Side-chain replacements in a minibinder against ADP-ribose pyrophosphatase

The target was an ADP-ribose pyrophosphatase from Actinomycetes. Its site combined nonpolar and glycine-rich strands, an acidic cluster and several flanking loops.

Target sequence: MAACERENSPPVVPCVGAIVHDDARRLLVIRRGQEPSRGLWSVPGGRVEPGETAAQAVEREVLEETGLRVRAGRVVGRVRIDAGAVVYDVADLACELLDPDPVPRAGDDATEAVFADAATLAALACTPRLVETLGGWGVLPD

Starting binder, 72 residues in three helices: MRSWNESVEEFNELFIRVEALKEKVKSERIDRLYRHMSRVMFAISYADPEQDKEDLDRAVEEFKKAVEELEA

In silico complex, binder last:
């Protein structure tokens, strides 16, 4: 009886996000959406694809979305979004930049990629949830 | 008027349909849509229902059009 109750658990979709700081402790963020709308701002990231580790997924996402090469490090924190029929399980990993003069370039499905300091992050009208989450993990930019 | 949670649920239903297409048909168009939706799904985890509702609804409508075109 109890085992059958688990058949109705919503599927879990594993995702990763990249916490990438430059030498000035600015945070890498990207914008998704059409001009002139505000768009959806986030750290780089996406779904872990079949056959990938979390580290492989986050390194791939940063490269595809920003053109930057990084090495994944420790998990900084986790975010869980319960959407009813599905649960999104996001692991955010600290990432080390591998290139000495990183210049992000937005990928085909992003409209902007920047290293943001605290003032820039506030000006981008990033949501309070993003700022609160990153602040709780101690990874906000300076 | 559609709530934030209803919009997220529709997004997820569309994503499931794209996953099904991806398993049945090898297509660069399907792969690009899948990657784009995966990234928006990740962004939802940081979104604010009040500030980001319009952008989410716009994305869901664009994804809906793209999925329907691929299924036709």
């Amino acid at each position: 009886m109890a085992a059958c109750e688990r058949e109705n658990s919503p599927p879990v979709v594993p995702c990763v996000g990249a916490i990438v700081h430059d030498d000035a402790r600015r945070l890498l963020v990207i914008r998704r959406g059409q001009e002139p709308s505000r768009g959806l701002w986030s750290v780089p990231g996406g779904r872990v694809e079949p056959g990938e580790t979390a580290a492989q997924a986050v390194e791939r996402e940063v490269l595809e979305e920003t053109g930057l090469r990084v090495r994944a490090g420790r998990v900084v924190g986790r975010v869980r979004i319960d959407a009813g029929a599905v649960v999104y399980d996001v692991a955010d990993l600290a990432c080390e930049l591998l290139d000495p003069d990183p210049v992000p370039r937005a990928g085909d499905d992003a409209t902007e990629a920047v290293f943001a300091d605290a003032a820039t992050l506030a000006a981008l009208a990033c949501t309070p949830r993003l700022v609160e989450t990153l602040g709780g993990w101690g990874v906000l930019p300076d | 008027m559609r709530s934030w949670n209803e919009s997220v649920e529709e997004f997820n239903e569309l994503f499931i349909r794209v996953e099904a297409l991806k398993e049945k048909v090898k297509s660069e168009r399907i792969d690009r849509l899948y990657r784009h939706m995966s990234r928006v799904m990740f962004a939802i985890s940081y979104a604010d229902p009040e500030q980001d509702k319009e952008d989410l609804d716009r994305a869901v409508e664009e994804f809906k059009k793209a999925v329907e075109e691929l299924e036709a």

All structures and binding effects here are computed estimates that only experiments could confirm. Each step modified the running best, initially the starting binder.

Step 1, Y46F in binder helix 2, gave a predicted loss. The tyrosine had hydrogen-bonded to target D92 and lain against L130 and T133, whereas the variant could not be placed reliably. Phenylalanine lacks only the hydroxyl, suggesting that the bond to D92 mattered.

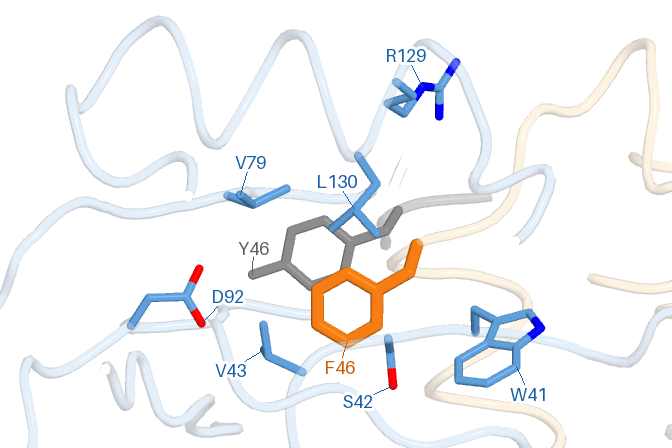
Y46F overlaid on the earlier pose near target D92 and L130, with the old side chain gray, the new one orange and target residues blue. In every panel, a dashed line is a polar contact in that particular model; the text counts only contacts that most of the models share.

In step 2, V8R+D52E was expected to hurt. Binder V8 in helix 1 had touched target A83, while D52 in helix 3 had paired with target R38. No dependable binding mode emerged, and the effects of the bulky arginine and longer acid could not be separated.

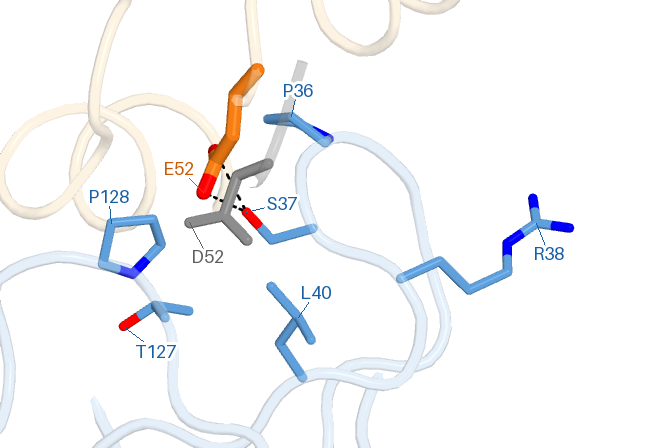
D52E near target R38 and L40.

Step 3 brought S45M+Y46K and a predicted loss, with an uncertain pose. Binder S45 had only grazed target V79, I81, V90 and R129. Methionine may have crowded that patch, or lysine may have substituted poorly for the ring against target L130.

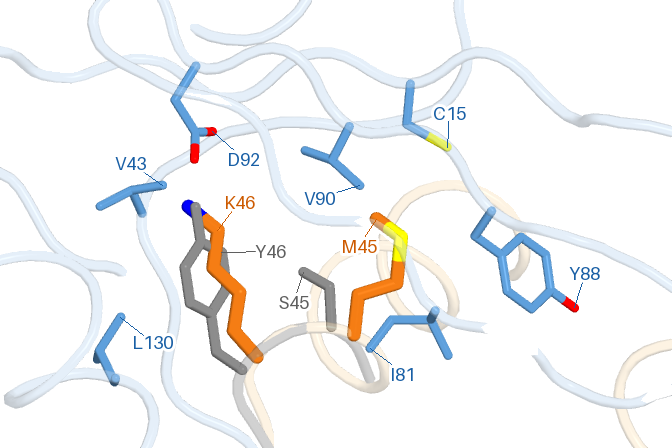
S45M+Y46K on the earlier pose, near target I81, V90 and D92.

R39E, in step 4, was expected to hurt. This helix 2 arginine had formed salt bridges with target E61, E64, E65 and D109. A glutamate would probably be repelled there, consistent with the lack of a convincing pose.

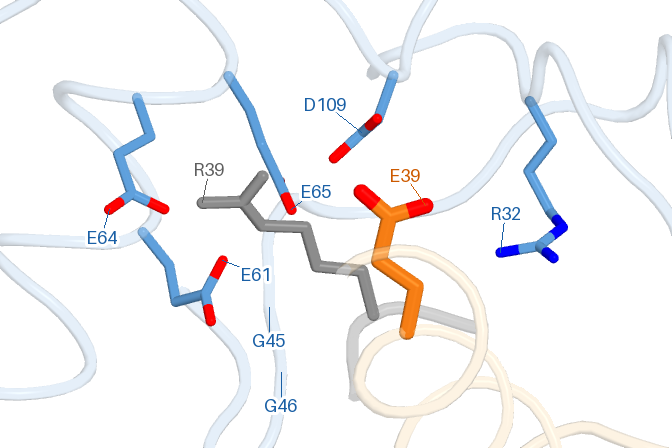
R39E among target E61, E64, E65 and D109.

Step 5, Y46N, produced a predicted loss and no reliable placement. Asparagine can hydrogen-bond, but was probably too short to reach target D92 and cover L130 and T133 as tyrosine had.

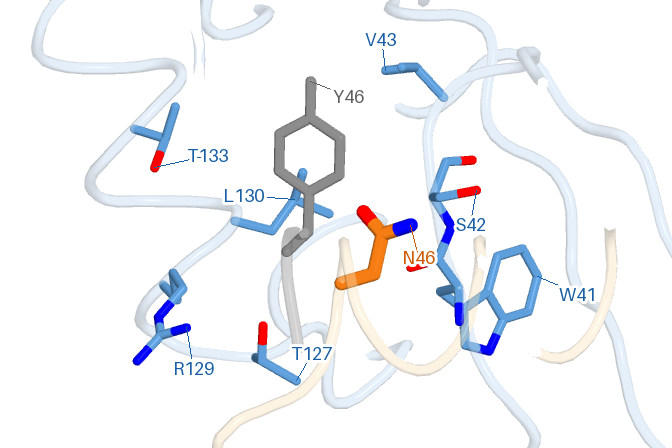
Y46N on the earlier pose, beside target L130 and T133.

For R35M+R39M in step 6, the result was a predicted loss. Binder R35 had only brushed target E64 and D109, whereas R39 had been firmly paired in the acidic cluster. The pose became uncertain, plausibly because methionine offers length without positive charge.

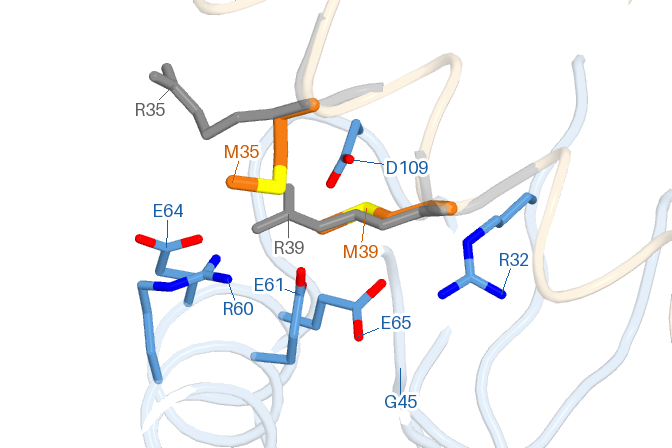
R35M+R39M on the earlier pose, facing target E61, E64 and D109.

Step 7 combined N12Y+Y46K and was expected to hurt. Binder N12 in helix 1 had hydrogen-bonded to target Y88, and binder Y46 to target D92. With both replaced and no trustworthy complex, neither could be blamed alone.

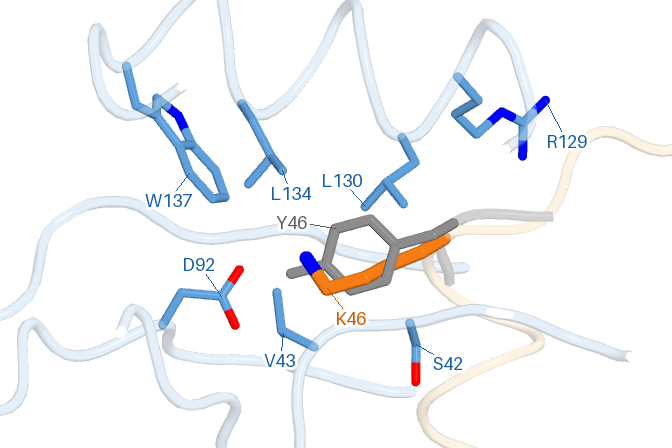
Y46K on the earlier pose, near target D92 and L130.

N5D in step 8 left predicted binding about unchanged and was not kept. Neither the amide nor the acid held a steady target contact from this spot early in helix 1.

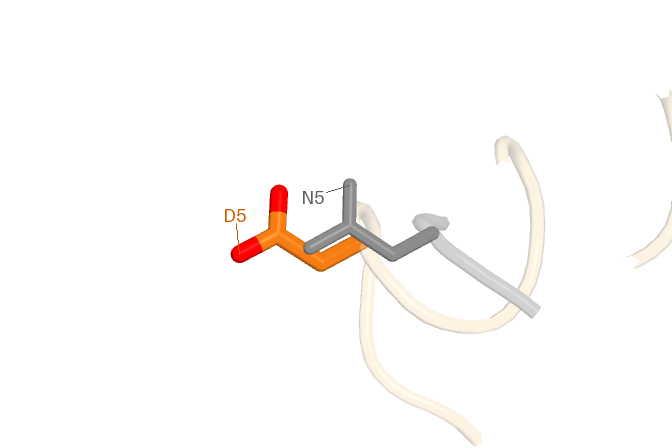
N5D, with no target residue close enough to draw.

Step 9, F42I in helix 2, gave a large predicted gain and became the running best. Phenylalanine had spread across target V16, G17, V43 through G46, and V90; isoleucine sat more compactly on G17, G45 and G46. Glycines leave the backbone exposed, and the smaller, branched side chain may have let the helix settle better against it. Binder A43 now reached target R32, and binder R39 exchanged its bridge to target E65 for one to D108, although binder E19 lost its bridge to target R47.

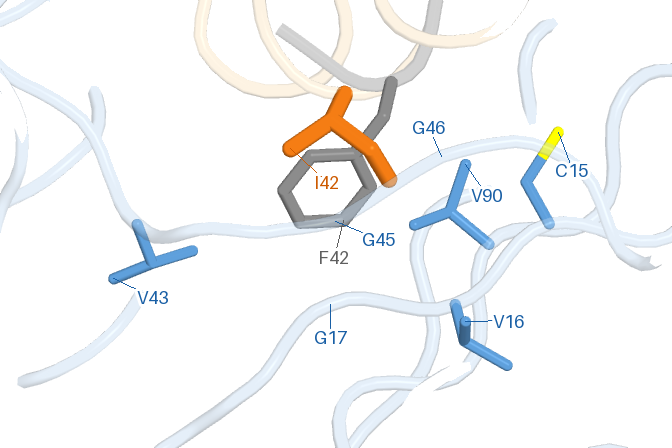
F42I against target G17, G45 and G46.

With Y46D+D55I, step 10 showed a large predicted loss and no credible pose. Binder D55 in helix 3 had sat near the like-charged target E35. Any relief from removing it was probably outweighed by putting an acid where binder Y46 had bonded to target D92.

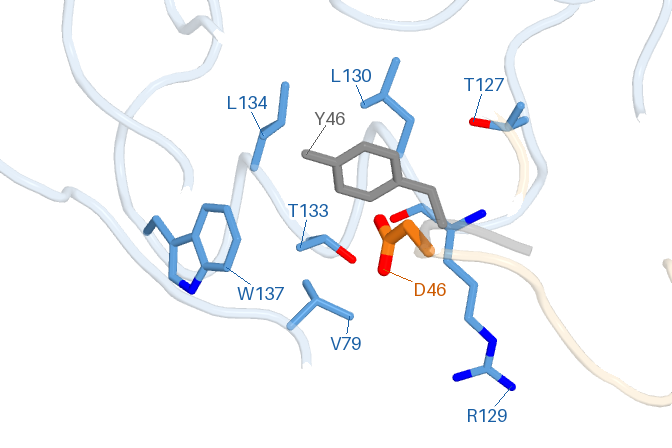
Y46D on the earlier pose, near target R129, L130 and T133.

Step 11, K22R+M41I, was expected to help and was carried forward. In helix 1, K22 had lacked a steady partner, while arginine formed a salt bridge with target E49. In helix 2, isoleucine kept methionine's contact with target Y88 and added C15. The bridges from binder E19 to target R47 and from binder R39 to target E65 also returned. Charge pairing, nonpolar packing or both could have contributed.

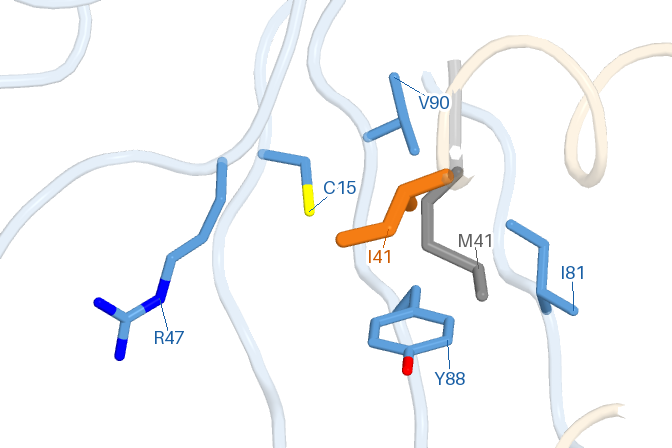
M41I beside target C15 and Y88.

H36E+Y46F in step 12 caused a large predicted loss, leaving the placement unresolved. Binder H36 in helix 2 had rested on target Q34 and hydrogen-bonded to the E35 backbone. The pair put an acid near that glutamate and removed the hydroxyl serving target D92, either of which could have been costly.

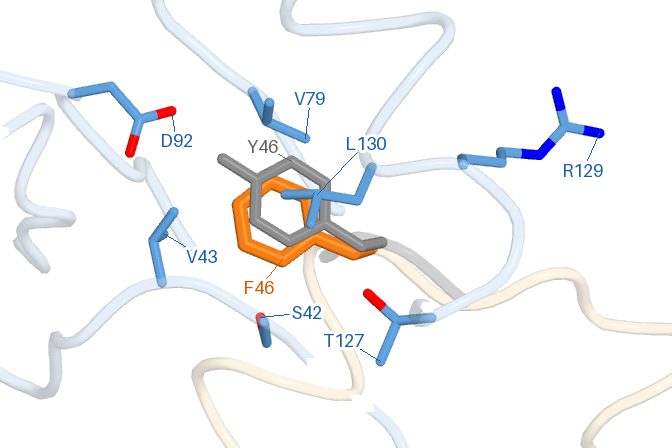
Y46F on the earlier pose, with target V43, D92 and R129.

Step 13, N5V+R35K, was expected to hurt. In the running best, binder N5 touched target A83 and binder R35 bridged to target D108. Valine made no lasting contact and lysine merely skimmed target E64, so keeping the positive charge did not preserve the bridge.

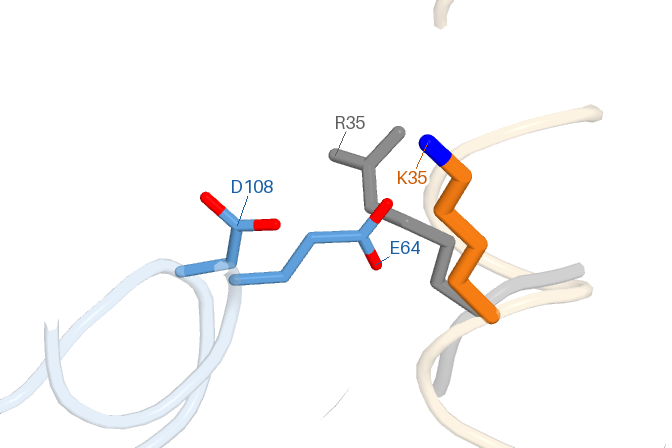
R35K near target E64 and D108.

Step 14 paired R39Y+Y46D for a large predicted loss. The replacements removed the charge that engaged the target's acidic cluster and the ring that lay on target L130 and T133. The binder could not be positioned with confidence, plausibly because both anchors were gone.

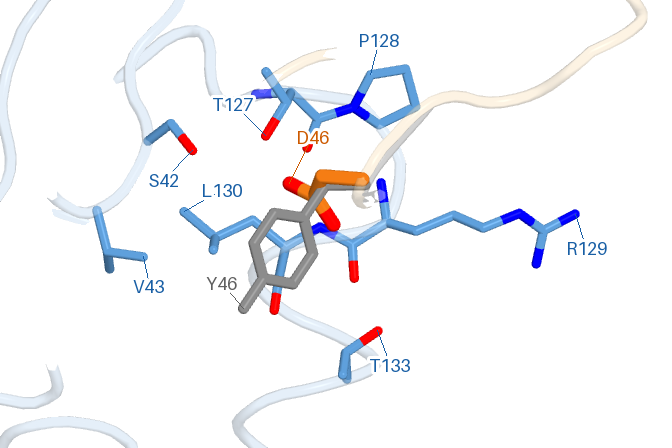
Y46D on the earlier pose, near target V43, L130 and T133.

Q51D+D52Y in helix 3 made step 15 a predicted loss. Both original residues had leaned on target P128. The new aspartate had no steady partner and the tyrosine hydrogen-bonded to target S37 instead, apparently a poor exchange for the proline contacts.

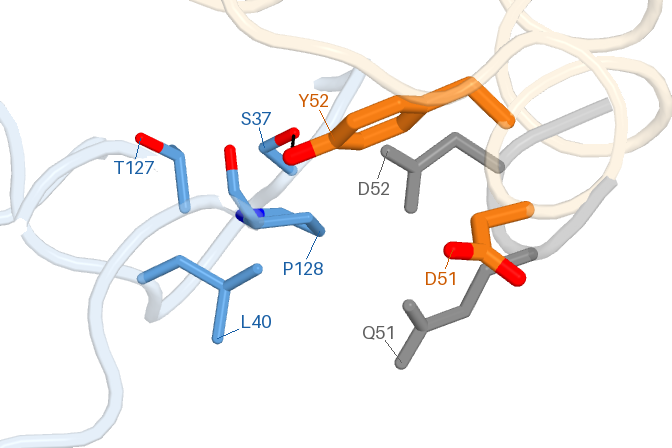
Q51D+D52Y near target S37 and P128.

In step 16, I16L in helix 1 was expected to hurt. Neither isomer contacted the target steadily, so direct contacts did not explain the result. Elsewhere, binder N5 and E9 lost their hold on target A83 and A85, perhaps through a shift of the helix.

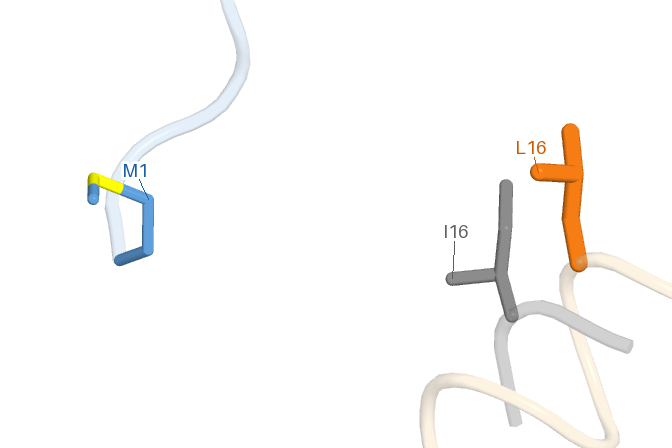
I16L with target M1.

Step 17, N12A+Q51K, gave a predicted gain and became the running best. Alanine stayed against target Y88 but gave up asparagine's hydrogen bond to it and the contact with V86. Lysine, like glutamine, lay on target P128. Binder F15 gained contact with target Y88, and binder Y34 with target R47. The smaller residue may have let helix 1 fit more closely, though neither replacement was tested alone.

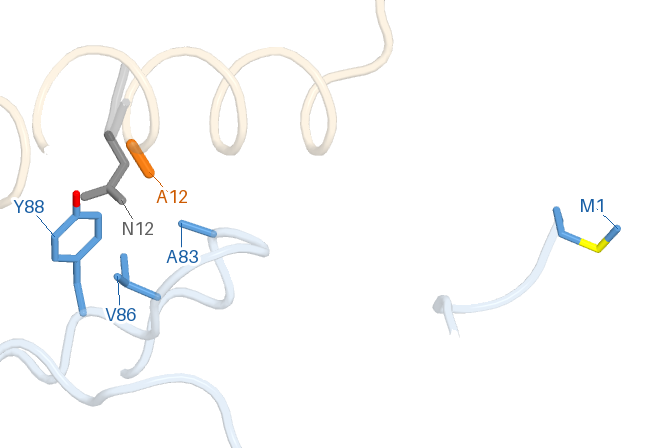
N12A near target V86 and Y88.

S38D in helix 2 was expected to hurt in step 18. Aspartate kept serine's hydrogen bond to the target R47 backbone and added packing on G46 and R47, but brought negative charge close to target E61. Binder R39 lost its bridges to target E61 and E64, suggesting that the acid disturbed its neighbor's pairing.

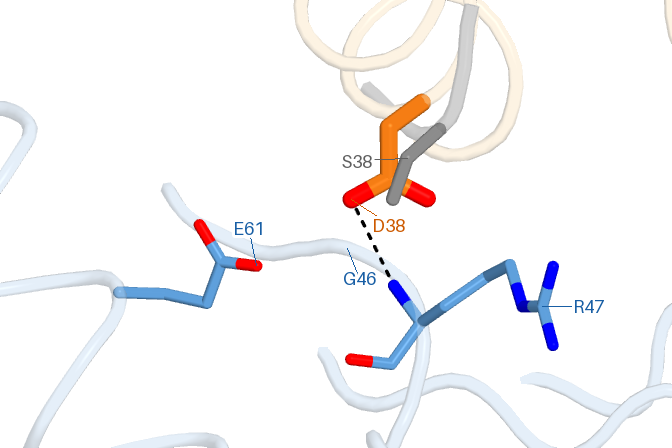
S38D beside target G46, R47 and E61.

Step 19, L56T+F63L in helix 3, was about neutral in prediction and was not kept. The original residues had made only glancing contact with target P36 and E35, respectively, and their replacements made no steady contact.

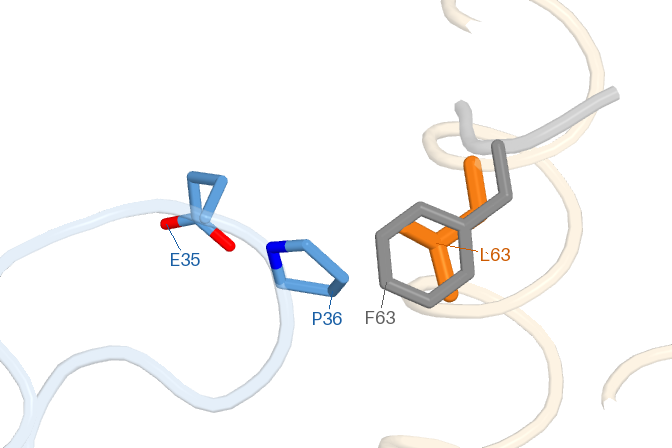
F63L near target E35 and P36.

The overall best came from step 17 and carried N12A+K22R+M41I+F42I+Q51K. It showed a large predicted gain over the start, with a confidently modelled interface.

Its sequence: MRSWNESVEEFAELFIRVEALREKVKSERIDRLYRHMSRVIIAISYADPEKDKEDLDRAVEEFKKAVEELEA

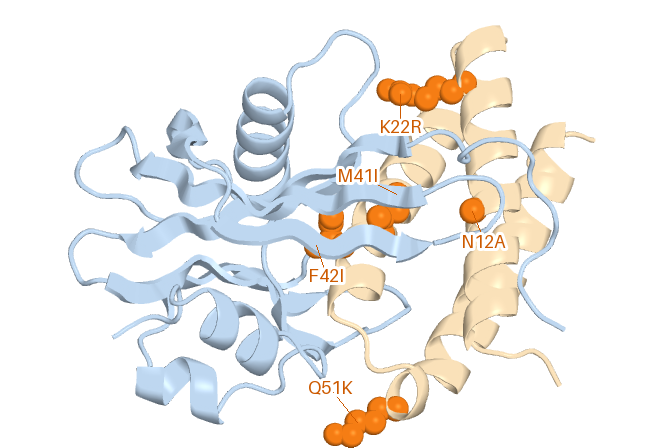
The whole final complex, with the target pale blue, the binder pale orange and side chains that differ from the start as orange spheres.

The predictions favored an interface centered on binder helix 2: arginine at 39 for target E61, E64, E65 and D109, a compact isoleucine at 42 over target G45 and G46, and tyrosine at 46 to bond with target D92 while covering L130 and T133. Around that core, they favored binder R22 by target E49 together with binder I41 on target C15 and Y88, and binder A12 on target Y88 together with binder K51 on target P128, each supported only as a pair.

They disfavored every variant that replaced binder R39 or Y46, as well as an acid at binder position 38 and a pair that gave up contact with target P128. Even conservative binder replacements such as Y46F and I16L were expected to hurt.